Minibinder substitutions against a NifU family protein

The target is a SUF system NifU family Fe-S cluster assembly protein from Chloroflexota, or possibly one domain of it. Its binding site spans helices and loops, with hydrophobic side chains lying among charged ones.

Target sequence: MQMPDRLDDLYKDIILDHYRRPRNEGLIPDPDLQSTGFNPFCGDQVVLTISLDGDGRISKTGFEGEGCSISQASASMLTTHLCGQTIEEAEALVQTFKGVMQGDELTEEEEDALGDIVALQGVREFPIRIKCALLGWTTLQDAIADYRKTQAG

Starting binder, 77 residues: SKKKAARKIWAAAVYGGMKEEYLDVIEEIVKEIEDSEDDDDDISELLELIEEFREKFYDEEDFADEEVLRFMLRLLQ

Predicted starting complex, target first:
Amino acid sequence: MQMPDRLDDLYKDIILDHYRRPRNEGLIPDPDLQSTGFNPFCGDQVVLTISLDGDGRISKTGFEGEGCSISQASASMLTTHLCGQTIEEAEALVQTFKGVMQGDELTEEEEDALGDIVALQGVREFPIRIKCALLGWTTLQDAIADYRKTQAG
Amino acid sequence: SKKKAARKIWAAAVYGGMKEEYLDVIEEIVKEIEDSEDDDDDISELLELIEEFREKFYDEEDFADEEVLRFMLRLLQ
Repeated sequence: MQMPDRLDDLYKDIILDHYRRPRNEGLIPDPDLQSTGFNPFCGDQVVLTISLDGDGRISKTGFEGEGCSISQASASMLTTHLCGQTIEEAEALVQTFKGVMQGDELTEEEEDALGDIVALQGVREFPIRIKCALLGWTTLQDAIADYRKTQAG
Repeated sequence: SKKKAARKIWAAAVYGGMKEEYLDVIEEIVKEIEDSEDDDDDISELLELIEEFREKFYDEEDFADEEVLRFMLRLLQ
């Protein structure tokens, strides 16, 4: 991994801040979307709850988790970034982040969409932590899938 | 330089997802090296502090963090 010292310092600070002071910690009662994700390799767990507003945009997020610093920081960043987005925008974000963990180079548009989440790029150097970084995101994907089933019925 | 090596050690701890008690110790080690007045290529103090961390603070049952620790030691070669 090679990046300018100032940018790398900022990215590390972002990760640690979200780990030590997670945003949106706590579950939303009666959420519109929810799911629980579990990583059996490291024992990490994330429960994600989401409320939608009248326009179908994400208005509130909440999570509780247990696990390594990367899974918790990643979930905190994700929940912070979701507010204001549609479900379709959130799905696109999931695919973009999965690509980052797989080593994809980001376009300027994708970097803008991820914002501070790009700080997690350095995790790619530690394959054992890649699934940790993805846990909240796959949990979101499952929550969306479950939500759509209830809308179809 | 030793300060660059210290920054790489810190990056490995953070991106490698070390647990908080290890992050706290590694942060103090890195800060001591970064706060020194000289920046030379002598990394022996940094290596000694990382080895001391391994001997005194690190729990060998933390297998995921062991991968990160091995990466750190490789950075100092």

All structures and outcomes described here are computed predictions, and none has been measured in an experiment.

At the start, the binder's helix 1 lies against target Lys12, Ile15, Leu16, Gly122 and Phe126. Helix 2 forms salt bridges with target Arg20, while helix 4 meets target Phe126, Ile128 and Arg129. Each candidate carries substitutions in the binder and is compared with the template, the best design so far.

What do R7D and A11Y, both in helix 1, do to the starting design?

Result: The ranking is about the same, and the template stays. Position 7 only grazes the target with either charge. Tyr11 packs against target Glu125 and Phe126 and hydrogen-bonds to Glu125, where alanine hardly reached Lys12. Losses elsewhere, including binder Val68's contact with Phe126, may offset these gains.

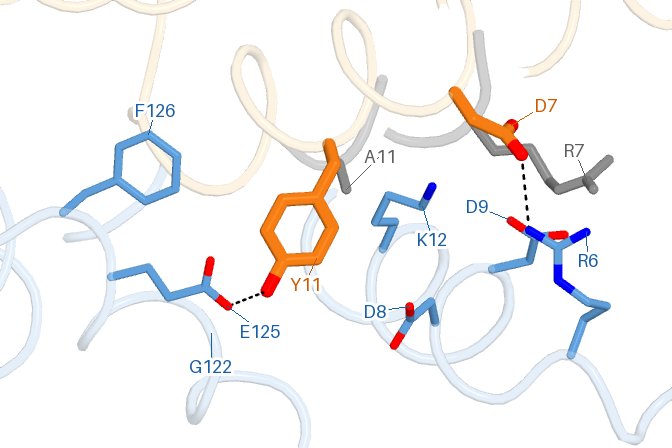
A11Y and R7D, with old side chains in gray, new ones in orange, and target residues including Asp9, Lys12, Glu125 and Phe126 in blue. These views use one predicted model apiece and draw its polar contacts as dashes; the discussion ignores those that don't recur across predictions.

How does the binder fare with W10L and Y15I in helix 1 and M18L in the following loop?

Result: Predicted affinity is higher, and this candidate becomes the template. Binder Ile15 keeps tyrosine's contacts with target Lys12, Ile15, Gly122 and Phe126 and adds Leu7 and Val123. Leu10 holds target Lys12 but gives up Leu16, while Leu18 remains peripheral. A compact, branched side chain may suit the hydrophobic patch around position 15, though the three substitutions share the credit.

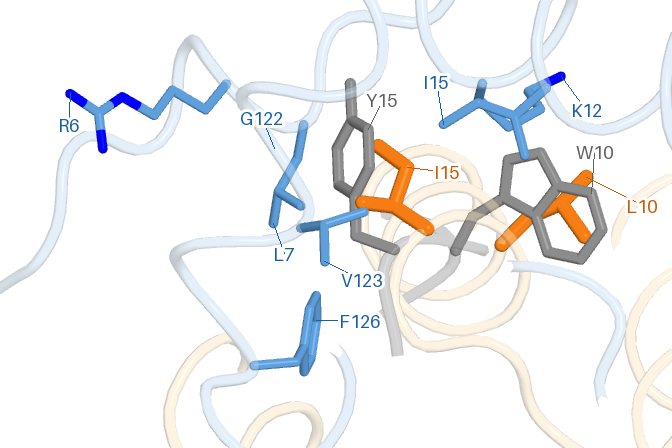
Y15I and W10L among target Leu7, Lys12, Ile15, Val123 and Phe126.

What follows from I15W, G16Y and G17R, where helix 1 ends?

Result: By the model, this candidate is far less likely to bind. It cannot be placed reliably, so its contacts are unknown. In the template, binder Ile15 sits in the hydrophobic patch and both glycines make backbone hydrogen bonds to target Arg129. Larger residues plausibly crowd the patch or distort the turn.

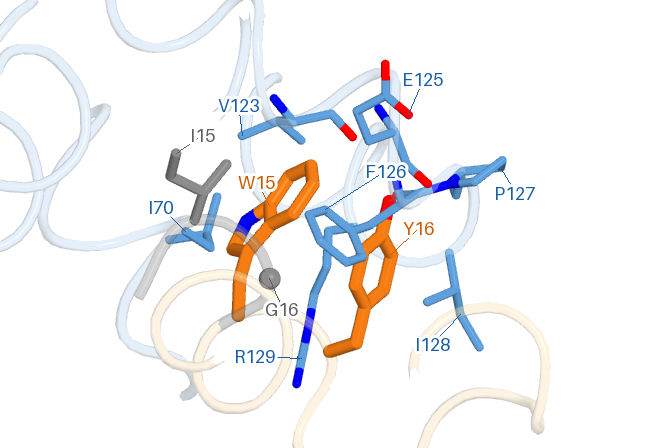
I15W and G16Y laid onto the template's pose, near target Val123, Phe126, Ile128 and Arg129.

Which way does computed binding move with L10A in helix 1, E27Y in helix 2 and D65W in helix 4?

Result: It goes down sharply, and no dependable complex emerges. The substitutions remove the acids that paired with target Arg20 and Arg129 and shorten the side chain resting on target Lys12. Any of these could contribute.

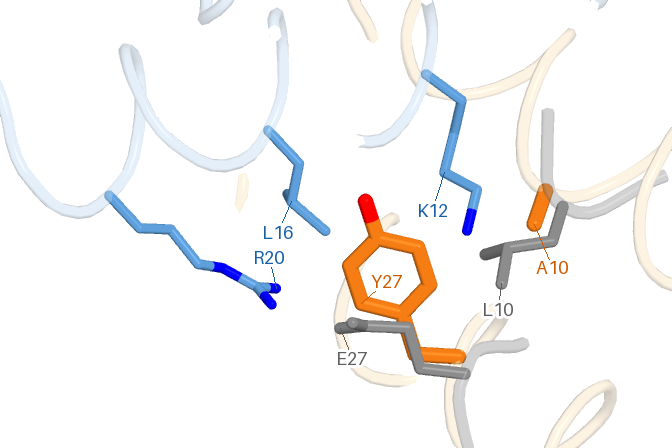
E27Y and L10A overlaid on the template's pose, with target Lys12, Leu16 and Arg20.

What happens with A12D in helix 1 and A64G in helix 4?

Result: The candidate ranks far worse, with its position on the target uncertain. Binder Ala12 lay at the edge of target Leu7 and Phe126, and Ala64 rested on target Ile128. Aspartate may be costly beside nonpolar residues, while glycine removes a packing methyl group and tends to loosen helices.

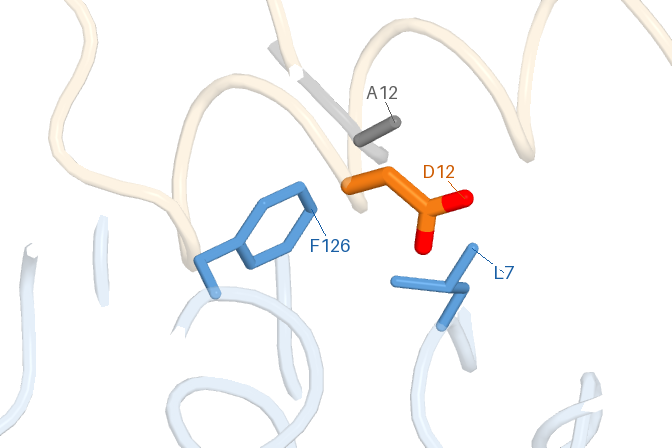
A12D placed on the template's pose, beside target Leu7 and Phe126.

How do V14E and I15M in helix 1 affect the design?

Result: Predicted affinity is much lower, and the model finds no convincing arrangement. Binder Val14 packed against target Lys12, Ile15 and Leu16, so glutamate would bring charge onto a largely nonpolar surface. Methionine is still hydrophobic, but may not reproduce isoleucine's branched fit.

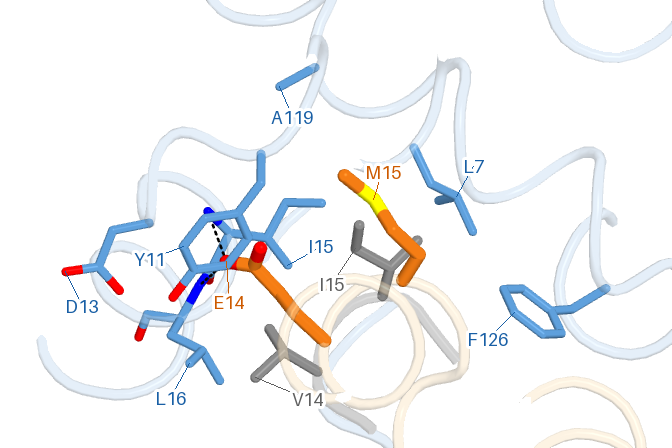
I15M and V14E with target Leu7, Tyr11, Ile15, Leu16 and Phe126.

Where does a candidate with A12R in helix 1 and E27D in helix 2 rank?

Result: It ranks far worse and has no trustworthy placement. Arginine may fit poorly where alanine skirted target Leu7 and Phe126. Aspartate keeps the charge of binder Glu27 but, being shorter, may struggle to reach target Arg20.

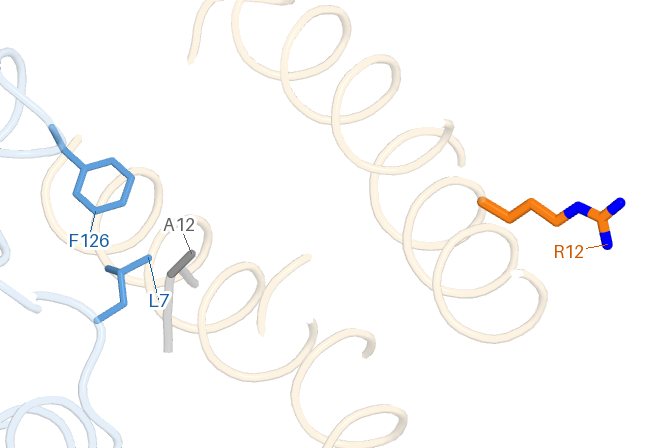
A12R superimposed on the template's pose, near target Leu7 and Phe126.

What is the effect of D24E in helix 2 with E66Q in helix 4?

Result: Computed binding goes up, and both substitutions enter the template. Position 24 loses its salt bridge to target Arg20, position 66 has no lasting target contact before or after, and binder Glu20 stops packing against target Tyr19. The contacts do not explain the gain.

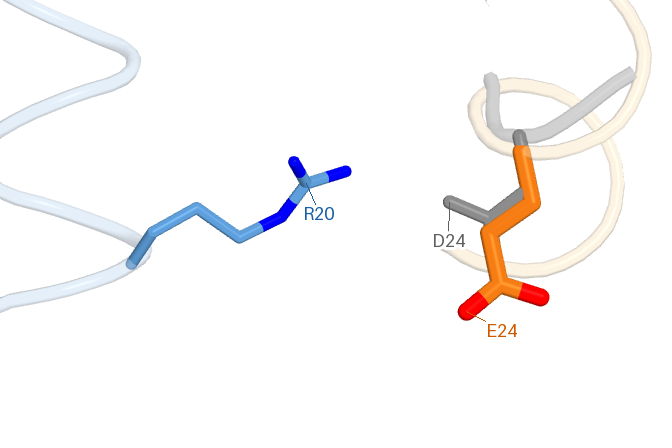
D24E and target Arg20.

How does the model respond to D35E in helix 2 and E61M in a loop?

Result: It rates this candidate more likely to bind, making it the new template. Neither position steadily touches the target in either form. Elsewhere, binder Arg7 gains packing and a salt bridge with target Asp9, and binder Glu20 trades a hydrogen bond to target Tyr19 for packing. Any effect on the interface appears indirect.

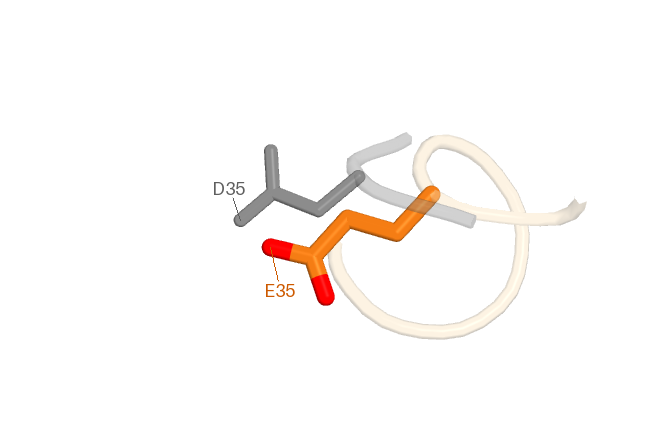
D35E, with no target residue near enough to be drawn.

What comes of K8L in helix 1 together with E21K and E27K in helix 2?

Result: Predicted affinity is lower. Leu8 packs against target Met3 and Leu7, where lysine only brushed Leu7, and position 21 stays out of contact. Lys27, however, replaces a salt bridge to target Arg20 with a nearby like charge. That repulsion may outweigh both the added packing and a new bridge from binder Glu24 to Arg20.

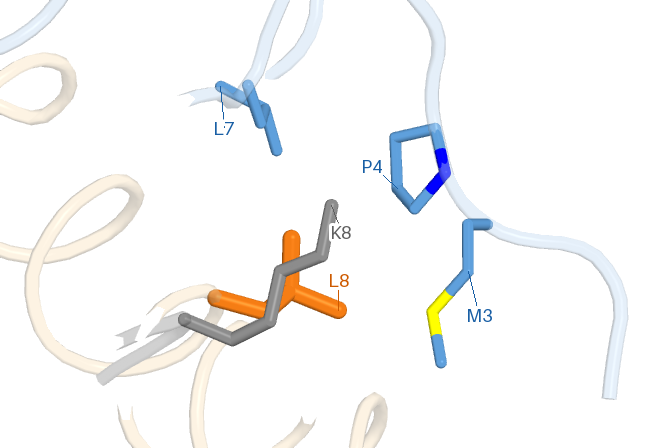
K8L beside target Met3, Pro4 and Leu7.

How do G17Y, in the loop after helix 1, and A64W in helix 4 change the prediction?

Result: Computed binding drops steeply, leaving the complex poorly defined. Binder Gly17 made a backbone hydrogen bond to target Arg129, and Ala64 lay against target Ile128. One or both positions may lack room for an aromatic ring.

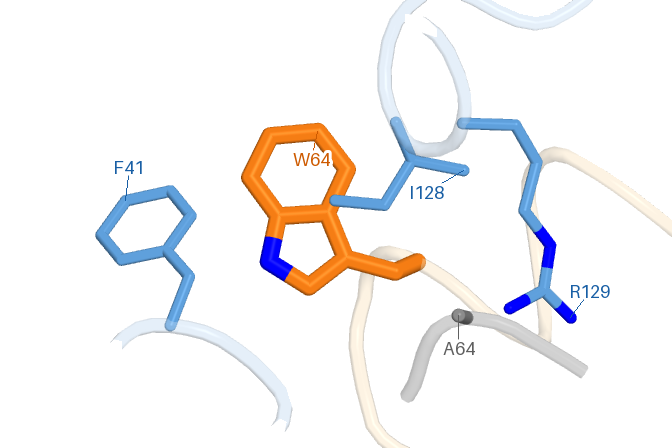
A64W laid onto the template's pose, with target Phe41, Ile128 and Arg129.

What does pairing E20L in helix 2 with F63W in helix 4 do?

Result: The pair ranks far worse. Leu20 preserves packing against target Tyr19 but cannot make glutamate's salt bridge to target Arg20. Trp63 contacts target Ile128 as phenylalanine did. The missing charge pair is the clearest suspect, although the larger ring could also matter.

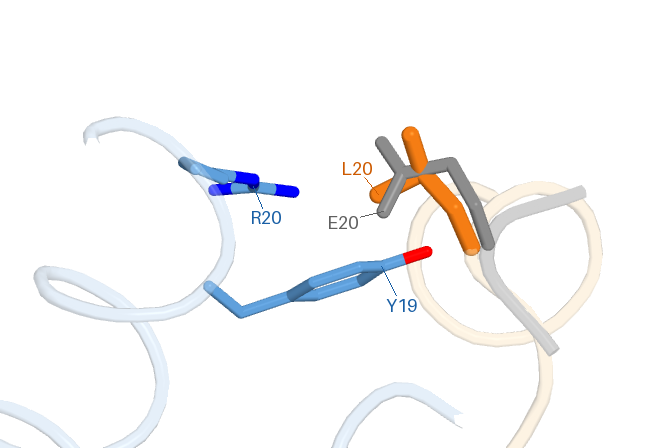
E20L next to target Tyr19 and Arg20.

How does helix 1 perform with L10Q and A11Q?

Result: The design is less likely to bind, by the model. Both glutamines keep the earlier contacts, and Gln11 adds packing against target Asp8 and a hydrogen bond to Asp9. Meanwhile, binder Arg7 and Leu75 stop packing against target Asp9 and Leu7, respectively. The added interactions may not repay these losses and the cost of taking polar groups out of water.

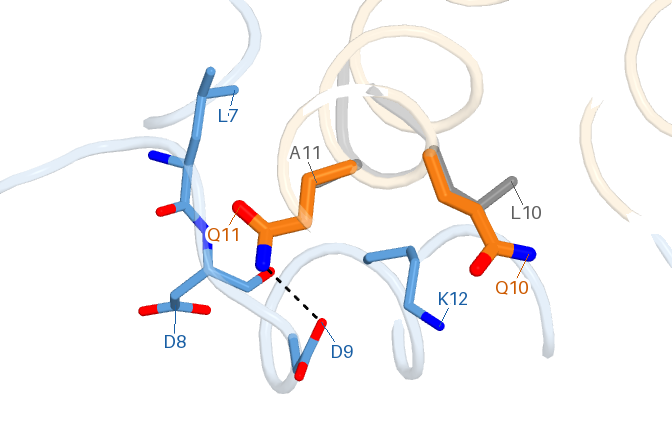
A11Q and L10Q with target Leu7, Asp8, Asp9 and Lys12.

What happens to predicted affinity with A12F in helix 1 and E20R in helix 2?

Result: It is far lower. Phe12 reaches target Met3, Asp8, Glu125 and Phe126 but loses alanine's contact with Leu7. Arginine at binder position 20 forfeits the salt bridge to target Arg20 and scarcely meets Tyr19. The bridge from binder Arg7 to target Asp9 also disappears, and the wider packing apparently cannot compensate.

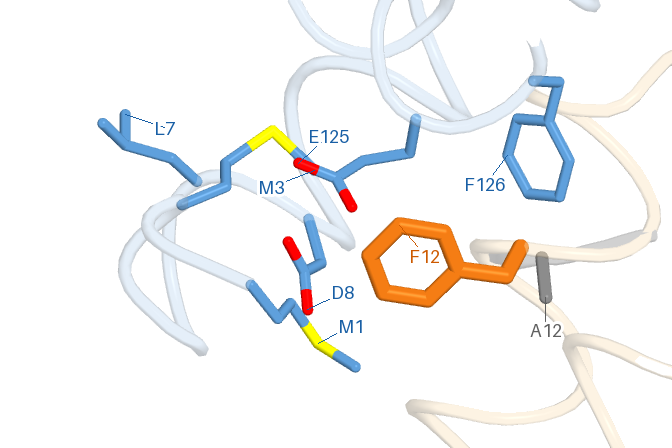
A12F among target Met3, Leu7, Asp8, Glu125 and Phe126.

How does a candidate carrying V14Y in helix 1 and F71D in helix 4 compare?

Result: It ranks worse. Tyr14 retains target Lys12 and Leu16 but loses valine's contact with target Ile15. Asp71 touches only target Phe126, whereas phenylalanine also covered Leu7 and Glu125. Reduced hydrophobic packing at these positions is a plausible cause, despite some new contacts elsewhere.

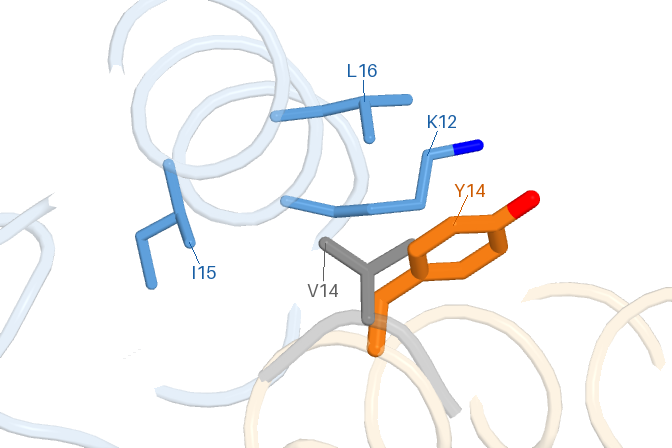
V14Y beside target Lys12, Ile15 and Leu16.

What do A11L and A12L do in helix 1?

Result: Computed binding goes down by a wide margin. Both alanines packed against target Leu7, and neither leucine does: Leu11 meets target Asp8 and Lys12, and Leu12 meets target Phe126. Binder Ile15 also loses Leu7, and Arg7 loses its bridge to target Asp9. Together, the leucines may displace this stretch of the target.

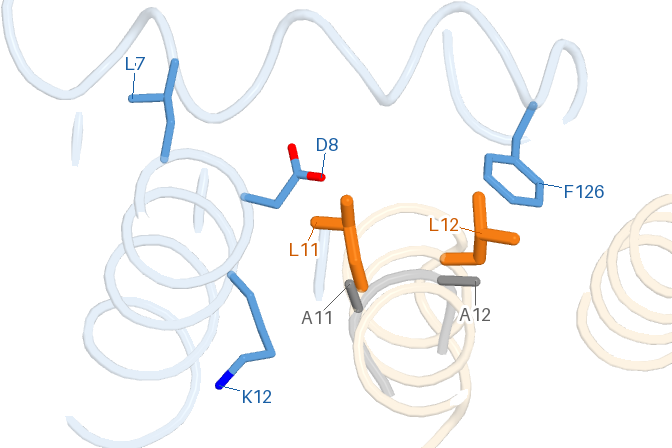
A11L and A12L with target Leu7, Asp8, Lys12 and Phe126.

The best design overall carries W10L, Y15I, M18L, D24E, D35E, E61M and E66Q. It ranks far better than the start, and its interface is predicted with confidence.

Final sequence: SKKKAARKILAAAVIGGLKEEYLEVIEEIVKEIEESEDDDDDISELLELIEEFREKFYDEMDFADQEVLRFMLRLLQ

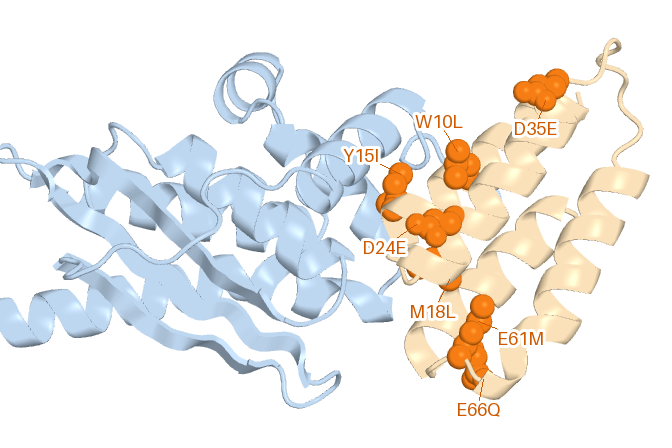
The whole final complex, with the target in pale blue, the binder in pale orange and side chains that differ from the start as orange spheres.

Because every candidate combines substitutions, preferences at single positions are inferences. The predictions favor a compact hydrophobic face on helix 1: binder Val14 against target Ile15 and Leu16, binder Ile15 reaching target Leu7, Val123 and Phe126, and binder Leu10 against target Lys12. Alanine is favored at binder position 12, where every replacement accompanies a large predicted loss. Alanine also serves at position 11, though tyrosine is tolerated there in one combination.

Around this core, the predictions favor binder Gly16 and Gly17 for backbone hydrogen bonds to target Arg129. Helix 4 supplies nonpolar cover, with Phe63 and Ala64 on target Ile128, Val68 and Phe71 on target Phe126, and Phe71 and Leu75 on target Leu7. Complementary charges complete the interface: binder Glu20 and Glu27 pair with target Arg20, binder Asp65 with target Arg129, and binder Arg7 with target Asp9. The predictions argue against bulk at binder positions 12, 16, 17 and 64, acids at 14 and 71, and replacing the glutamates at 20 and 27, even in a design that gains contacts elsewhere.